# Editing an antibody against a polyhydroxyalkanoic acid system protein

The target is a polyhydroxyalkanoic acid system protein from Cocleimonas.

Target sequence: MDKKQYEMAFSVPEFTKTLRGQFITEEDNFLCNDVSATQWTINTKDGLLDVSIDIEQAPPRVIAMLSLPVLNVGFSFRETSEEQQAKFLKRFFKYFHKGGG

Starting antibody Fv, numbered sequentially along its heavy (H:) and light (L:) chains: VH: DVQLQESGPSLVKPSQTLSLTCSVTGDSISKDYWSWIRKFPGNRLEYMGYVNYSGSTFYNPSLKSRISITRDTSKNQYYLDLNSVTTEDTATYYCANLSRNYWGQGTLVTVSA VL: DIVLTQSPATLSVTPGNSVSLSCRASQSINLSLHWYQQKSHESPRLLIKFAKVLASGIPSRFSGSGSGTDFTLSINSVETEDFGMYFCQQRITDLRTFGGGTKLEIK

Nothing here was measured in a lab: the structures are predictions, and every effect is judged from the computed interface.

## Around the target's Glu79 and Ser81

Round 1 makes H:D32K, H:N52S and L:R91L in the starting design, the first parent. H:Asp32 only grazes target Ser81, H:Asn52 grazes Asp2, and L:Arg91 grazes Arg78 and Glu79 (residues without a prefix are always the target's). Once these edits are introduced, the antibody becomes a much weaker predicted binder. No reliable pose emerges, so the loss cannot be traced to one edit, and the parent stays.

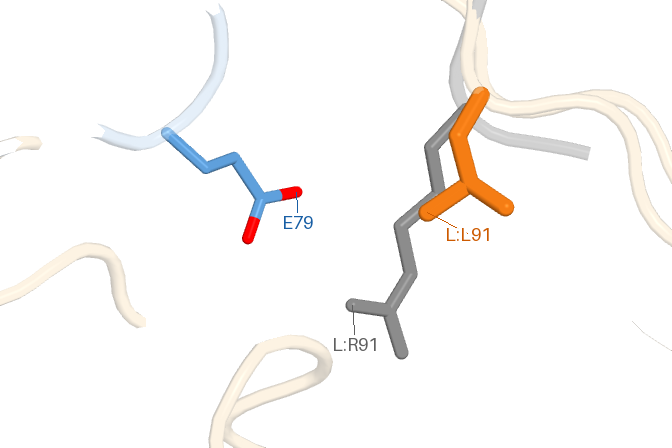
L:R91L beside target Glu79, with the old side chain in gray, the new one in orange and the target in blue. Here and below, any dashes link polar atoms that lie close in one sampled model; only those that persist from model to model count as bonds in the text.

Round 2 tries H:Y33W, replacing a tyrosine that rests against Glu79. The edit is likely beneficial for binding relative to the parent. The tryptophan lies against Met1, Asp2, Glu79 and Thr80 and hydrogen-bonds to the Thr80 backbone. Nearby, H:Lys31 gains a backbone hydrogen bond with Glu82, H:Asp32 settles onto Ser81 and H:Tyr53 onto Gln85, while the light chain gives up contacts with Asn33 and Thr41. The larger ring probably bridges the target's first residues and the Glu79 loop, seating the neighboring antibody residues too. This variant becomes the parent.

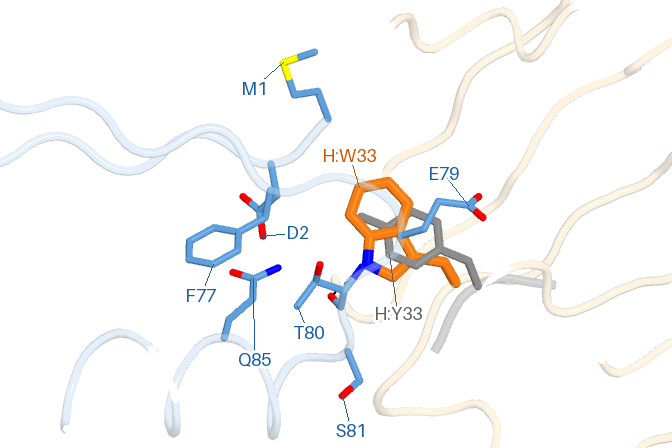
H:Y33W among target Met1, Asp2, Glu79 and Thr80.

## The target's Asn43 to Asp50 stretch and nearby residues

Round 3 tests H:R100W, where the arginine just brushes Leu48. The edit is predicted to be a large loss for binding and is dropped. With no dependable pose, contacts cannot explain this, though a rigid, bulky ring may fit poorly where a flexible side chain sat.

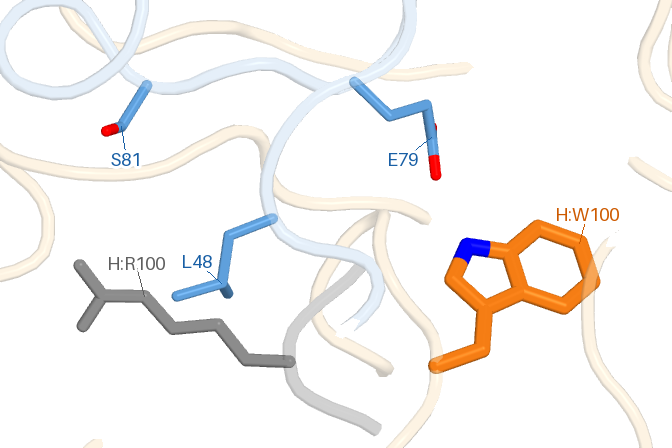
H:R100W overlaid on the parent's pose, near target Leu48, Glu79 and Ser81.

Round 4 makes L:F50R, replacing a phenylalanine that lies across Asn43 and Asp50. The variant's predicted binding underperforms the parent's by a wide margin. The arginine keeps Asn43 but leaves Asp50, and L:Val53 loses Lys45. An arginine near an aspartate looks attractive on paper, yet no salt bridge forms. This patch seems to prefer a flat ring, and the phenylalanine stays.

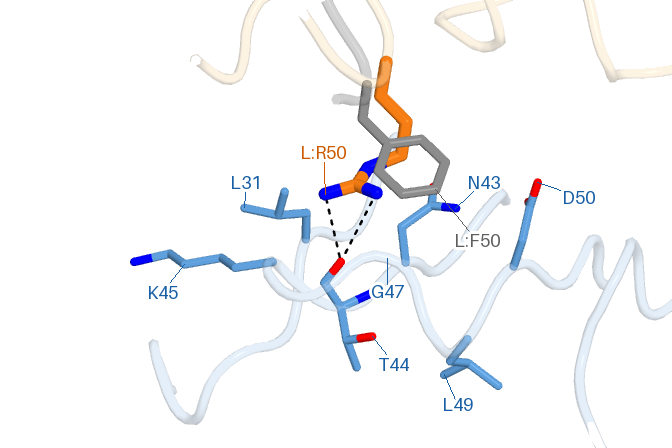
L:F50R with target Asn43, Lys45 and Asp50.

## The Glu79 loop and the light chain's flanking contacts

Round 5 tries L:R91L alone, removing the arginine that grazes Arg78 and Glu79. With this edit, the antibody becomes a weaker predicted binder, so it is set aside. The leucine only skims Asp50 and Arg78. Such faint contacts explain little, but a positive charge may be useful near these acidic target residues even without a direct bond.

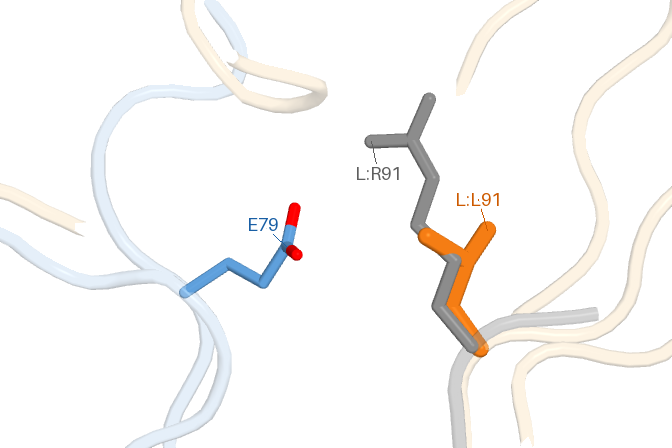
L:R91L next to target Glu79.

Round 6 combines H:K31Y, H:W33T and H:R100L. H:Lys31 has a backbone hydrogen bond with Glu82, H:Trp33 spans Met1, Asp2, Glu79 and Thr80, and H:Arg100 brushes Leu48. The set is likely to be strongly detrimental to binding relative to the parent. No reliable pose is found. Threonine is too small to cover the tryptophan's surface, which makes it a suspect, but the other edits may contribute. None is kept.

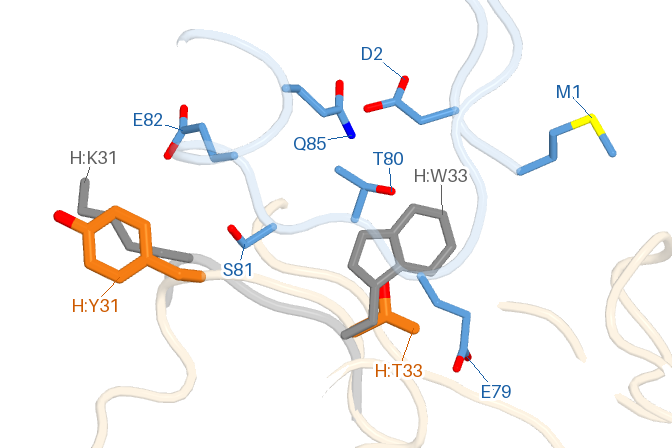
H:W33T and H:K31Y overlaid on the parent's pose, with target Met1, Asp2, Glu79, Thr80 and Glu82.

Round 7 makes H:W33Y, L:N30G and L:V53I. Besides the bridging tryptophan, it replaces L:Asn30, which skims Asn33, Val35 and Thr41, and L:Val53, which rests on Lys45. Together the edits are a large predicted loss for binding and are discarded. The tyrosine contacts only Glu79, and the neighboring gains from round 2 at Ser81, Glu82 and Gln85 vanish. The glycine only grazes Asn33, while the isoleucine adds Leu31 and L:Leu31 regains Asn33. Losing the tryptophan plausibly accounts for part of the drop, although the light-chain edits are not tested alone.

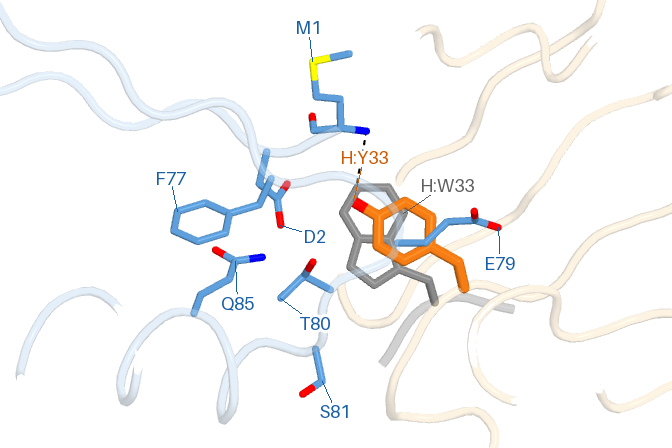
H:W33Y with target Met1, Asp2, Glu79 and Thr80.

Round 8 combines H:W33Y and L:V53I with H:S99K. The first two again replace the bridging ring and the valine on Lys45, while H:Ser99 sits against Glu79 and hydrogen-bonds to its backbone. This variant's predicted binding falls far short of the parent's, and the parent stays. The lysine keeps the hydrogen bond and reaches Gly47 and Leu48, the isoleucine trades Lys45 for Leu31, and L:Ile92 meets Arg78. The heavy-chain contacts around Ser81 disappear as before, suggesting that gains elsewhere do not make up for the smaller ring.

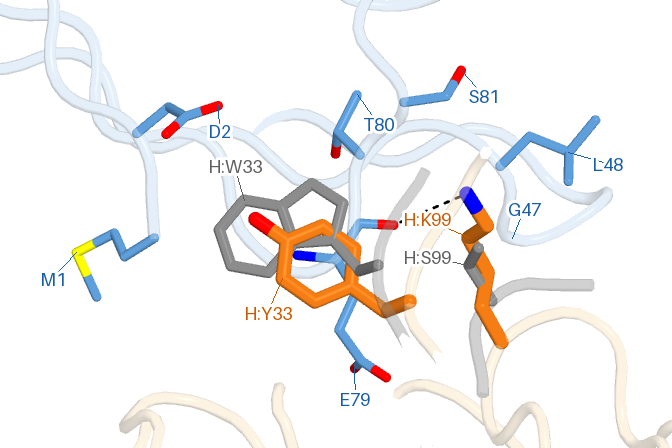
H:W33Y and H:S99K with target Met1, Asp2, Gly47, Leu48, Glu79 and Thr80.

## Ser81, the Glu82 helix and their surroundings

Round 9 tests H:Y53R, L:F50Y and L:I92N. H:Tyr53 hydrogen-bonds to Asp2 and Gln85 and leans on Glu82 and Gln85, L:Phe50 covers Asn43 and Asp50, and L:Ile92 grazes Met1 and Arg78. Once all are introduced, the antibody becomes a far weaker binder in the model. It has no trustworthy pose, so no single cause can be assigned, and all three edits are dropped.

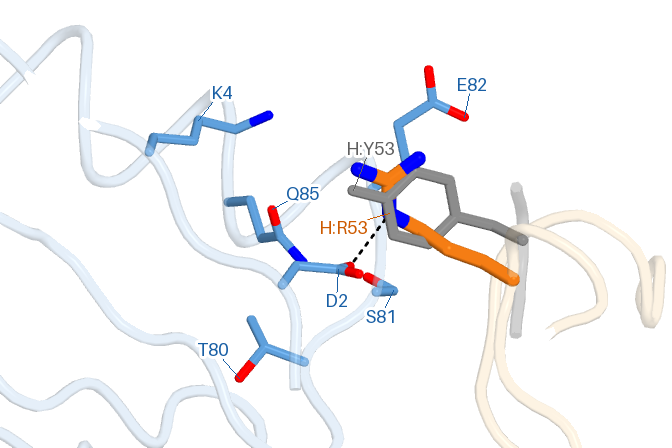
H:Y53R near target Asp2, Glu82 and Gln85.

Round 10 makes H:D32S, shortening the aspartate that lies against Ser81. Relative to the parent, the edit is likely detrimental to binding and is not kept. The serine makes no lasting contact, H:Lys31 loses its bond to Glu82, and H:Tyr53 no longer packs against Gln85. The light chain recovers contacts with Asn33, Val35 and Thr41. Serine may be too small to keep this heavy-chain loop seated.

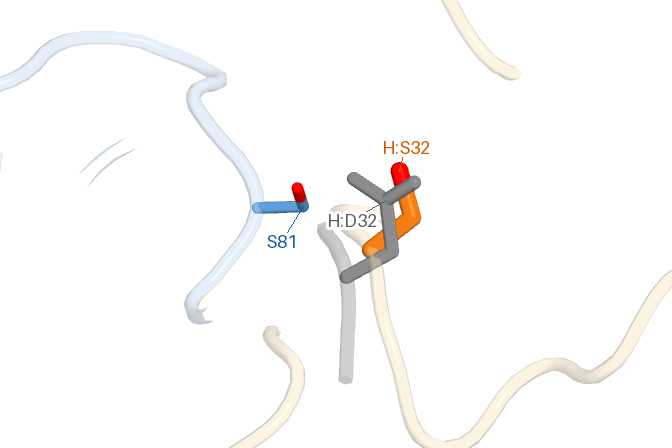
H:D32S beside target Ser81.

## The third heavy-chain loop and its neighbors

Round 11 brings together H:W33M, H:L98P and L:S32R. H:Trp33 bridges the target's first residues and the Glu79 loop, H:Leu98 rests on Glu79, and L:Ser32 has no regular partner. The combination is a large computed loss for binding and is discarded. No reliable pose forms. Methionine lacks the ring and its hydrogen-bond donor, proline restricts the backbone, and arginine adds bulk, so any of them could be responsible.

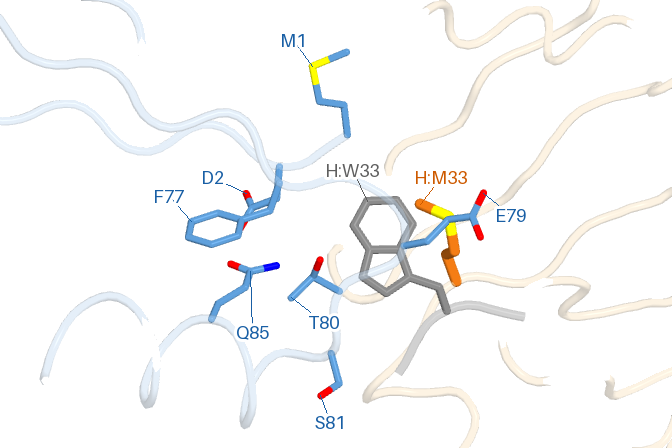
H:W33M among target Met1, Asp2, Glu79 and Thr80.

Round 12 isolates H:S99K, replacing the serine that nestles against Glu79 and bonds to its backbone. The variant's predicted binding underperforms the parent's, so the serine stays. As in round 8, the lysine keeps that bond and extends to Gly47 and Leu48. L:Arg91 now meets Glu79, but H:Leu98 loses it. The long side chain may disturb the loop's fit, and it gains no salt bridge in return.

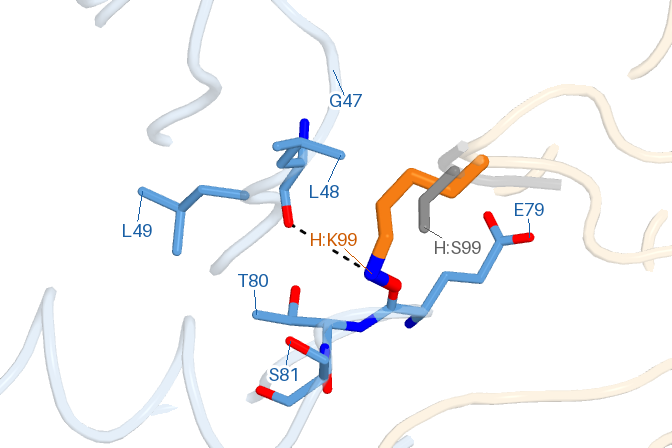
H:S99K with target Gly47, Leu48 and Glu79.

## The target's first residues, Arg78 and Ser81

Round 13 makes H:S35T, H:Y53Q and L:I92W. H:Ser35 grazes Glu79, H:Tyr53 bonds to Asp2 and Gln85 while leaning on the Glu82 helix, and L:Ile92 grazes Met1 and Arg78. Once these edits are introduced, the antibody becomes a tighter predicted binder and the new parent. The threonine still only skims Glu79, and the glutamine keeps Asp2 and Glu82 but releases Gln85. The new tryptophan lies against Thr41 and Arg78, H:Trp33 extends to Phe77 and Arg78, and L:Leu31 regains Asn33. Fuller packing around Arg78 is a plausible reason, but no edit can be credited alone.

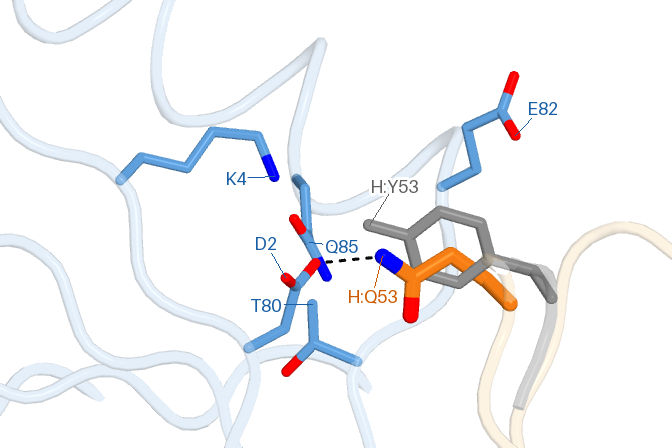
H:Y53Q with target Asp2, Glu82 and Gln85.

Round 14 tries L:D94T, replacing an aspartate that hydrogen-bonds to the Met1 backbone. The edit is likely detrimental to binding relative to the parent, and it is dropped. The threonine only brushes Met1 and Arg78. Contacts shift elsewhere: H:Tyr47 gains a hydrogen bond to Glu79, for example, while H:Gln53 stops packing on Glu82 and H:Ser99 on Glu79. The carboxylate probably anchors the start of the target chain in a way the hydroxyl does not.

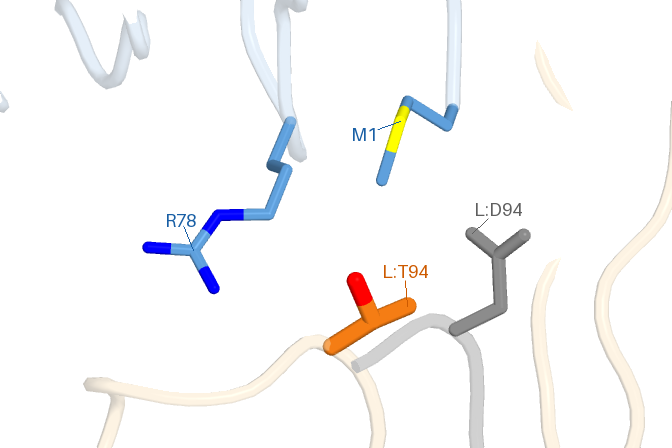
L:D94T near target Met1 and Arg78.

Round 15 tests H:D32N, swapping the aspartate against Ser81 for an uncharged residue of similar shape. The edit is predicted to be binding-neutral, so the parent stays. The asparagine holds the Ser81 contact, and H:Arg100 settles onto Leu48. A negative charge appears unnecessary here.

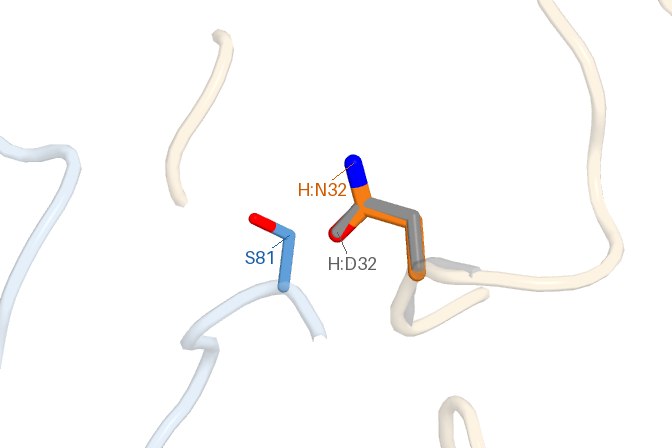
H:D32N beside target Ser81.

Round 16 makes H:D32E, lengthening the same side chain on Ser81 while keeping its charge. The variant's predicted binding parallels the parent's, and the aspartate is retained. The glutamate only grazes Ser81, while L:Trp92 picks up Val35. Close packing on Ser81 therefore cannot be the whole explanation for round 10, and a polar side chain larger than serine may also support the loop itself.

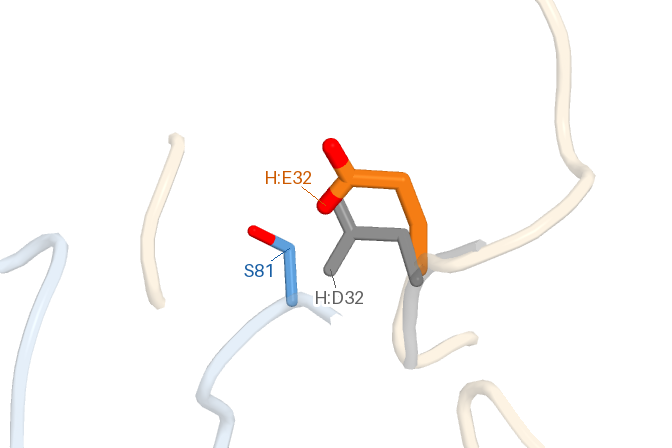
H:D32E beside target Ser81.

## The complex as a whole

The best design comes from round 13 and carries H:Y33W, H:S35T, H:Y53Q and L:I92W. It is predicted to bind far better than the starting antibody, with a confidently modelled interface.

Final sequence: VH: DVQLQESGPSLVKPSQTLSLTCSVTGDSISKDWWTWIRKFPGNRLEYMGYVNQSGSTFYNPSLKSRISITRDTSKNQYYLDLNSVTTEDTATYYCANLSRNYWGQGTLVTVSA VL: DIVLTQSPATLSVTPGNSVSLSCRASQSINLSLHWYQQKSHESPRLLIKFAKVLASGIPSRFSGSGSGTDFTLSINSVETEDFGMYFCQQRWTDLRTFGGGTKLEIK

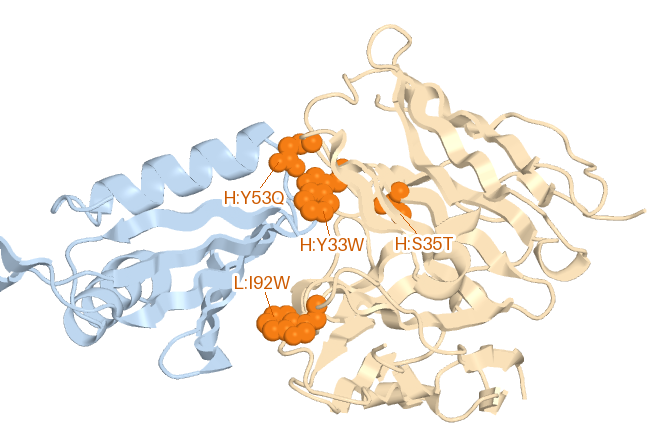
The final complex, with the target in pale blue, the antibody in pale orange and side chains that differ from the start as orange spheres.

The predictions favor a binder that grips the target's Phe77 to Glu82 stretch together with Met1 and Asp2. At the center, they favor a large aromatic hydrogen-bond donor, H:Trp33, and every variant that shrinks it fares much worse, though always alongside other edits. Glu79 is held by a salt bridge from L:Arg96, packing from H:Leu98 and a hydrogen bond from the small H:Ser99. The Met1 backbone pairs with L:Asp94 and H:Tyr50, and the Glu82 backbone with H:Lys31. Position H:32 accepts aspartate, asparagine or glutamate. H:Gln53 at Asp2 and L:Trp92 over Thr41 and Arg78 are favored as part of a set with H:Thr35.

On the other flank, the models favor the flat ring of L:Phe50 across Asn43 and Asp50, with L:Lys49 bonding to the backbone of Lys45 and Asp46. They disfavor arginine at L:50, lysine at H:99, serine at H:32 and threonine at L:94. They also disfavor leucine at L:91 and tryptophan at H:100, where the arginines seem to matter despite scarcely touching the target.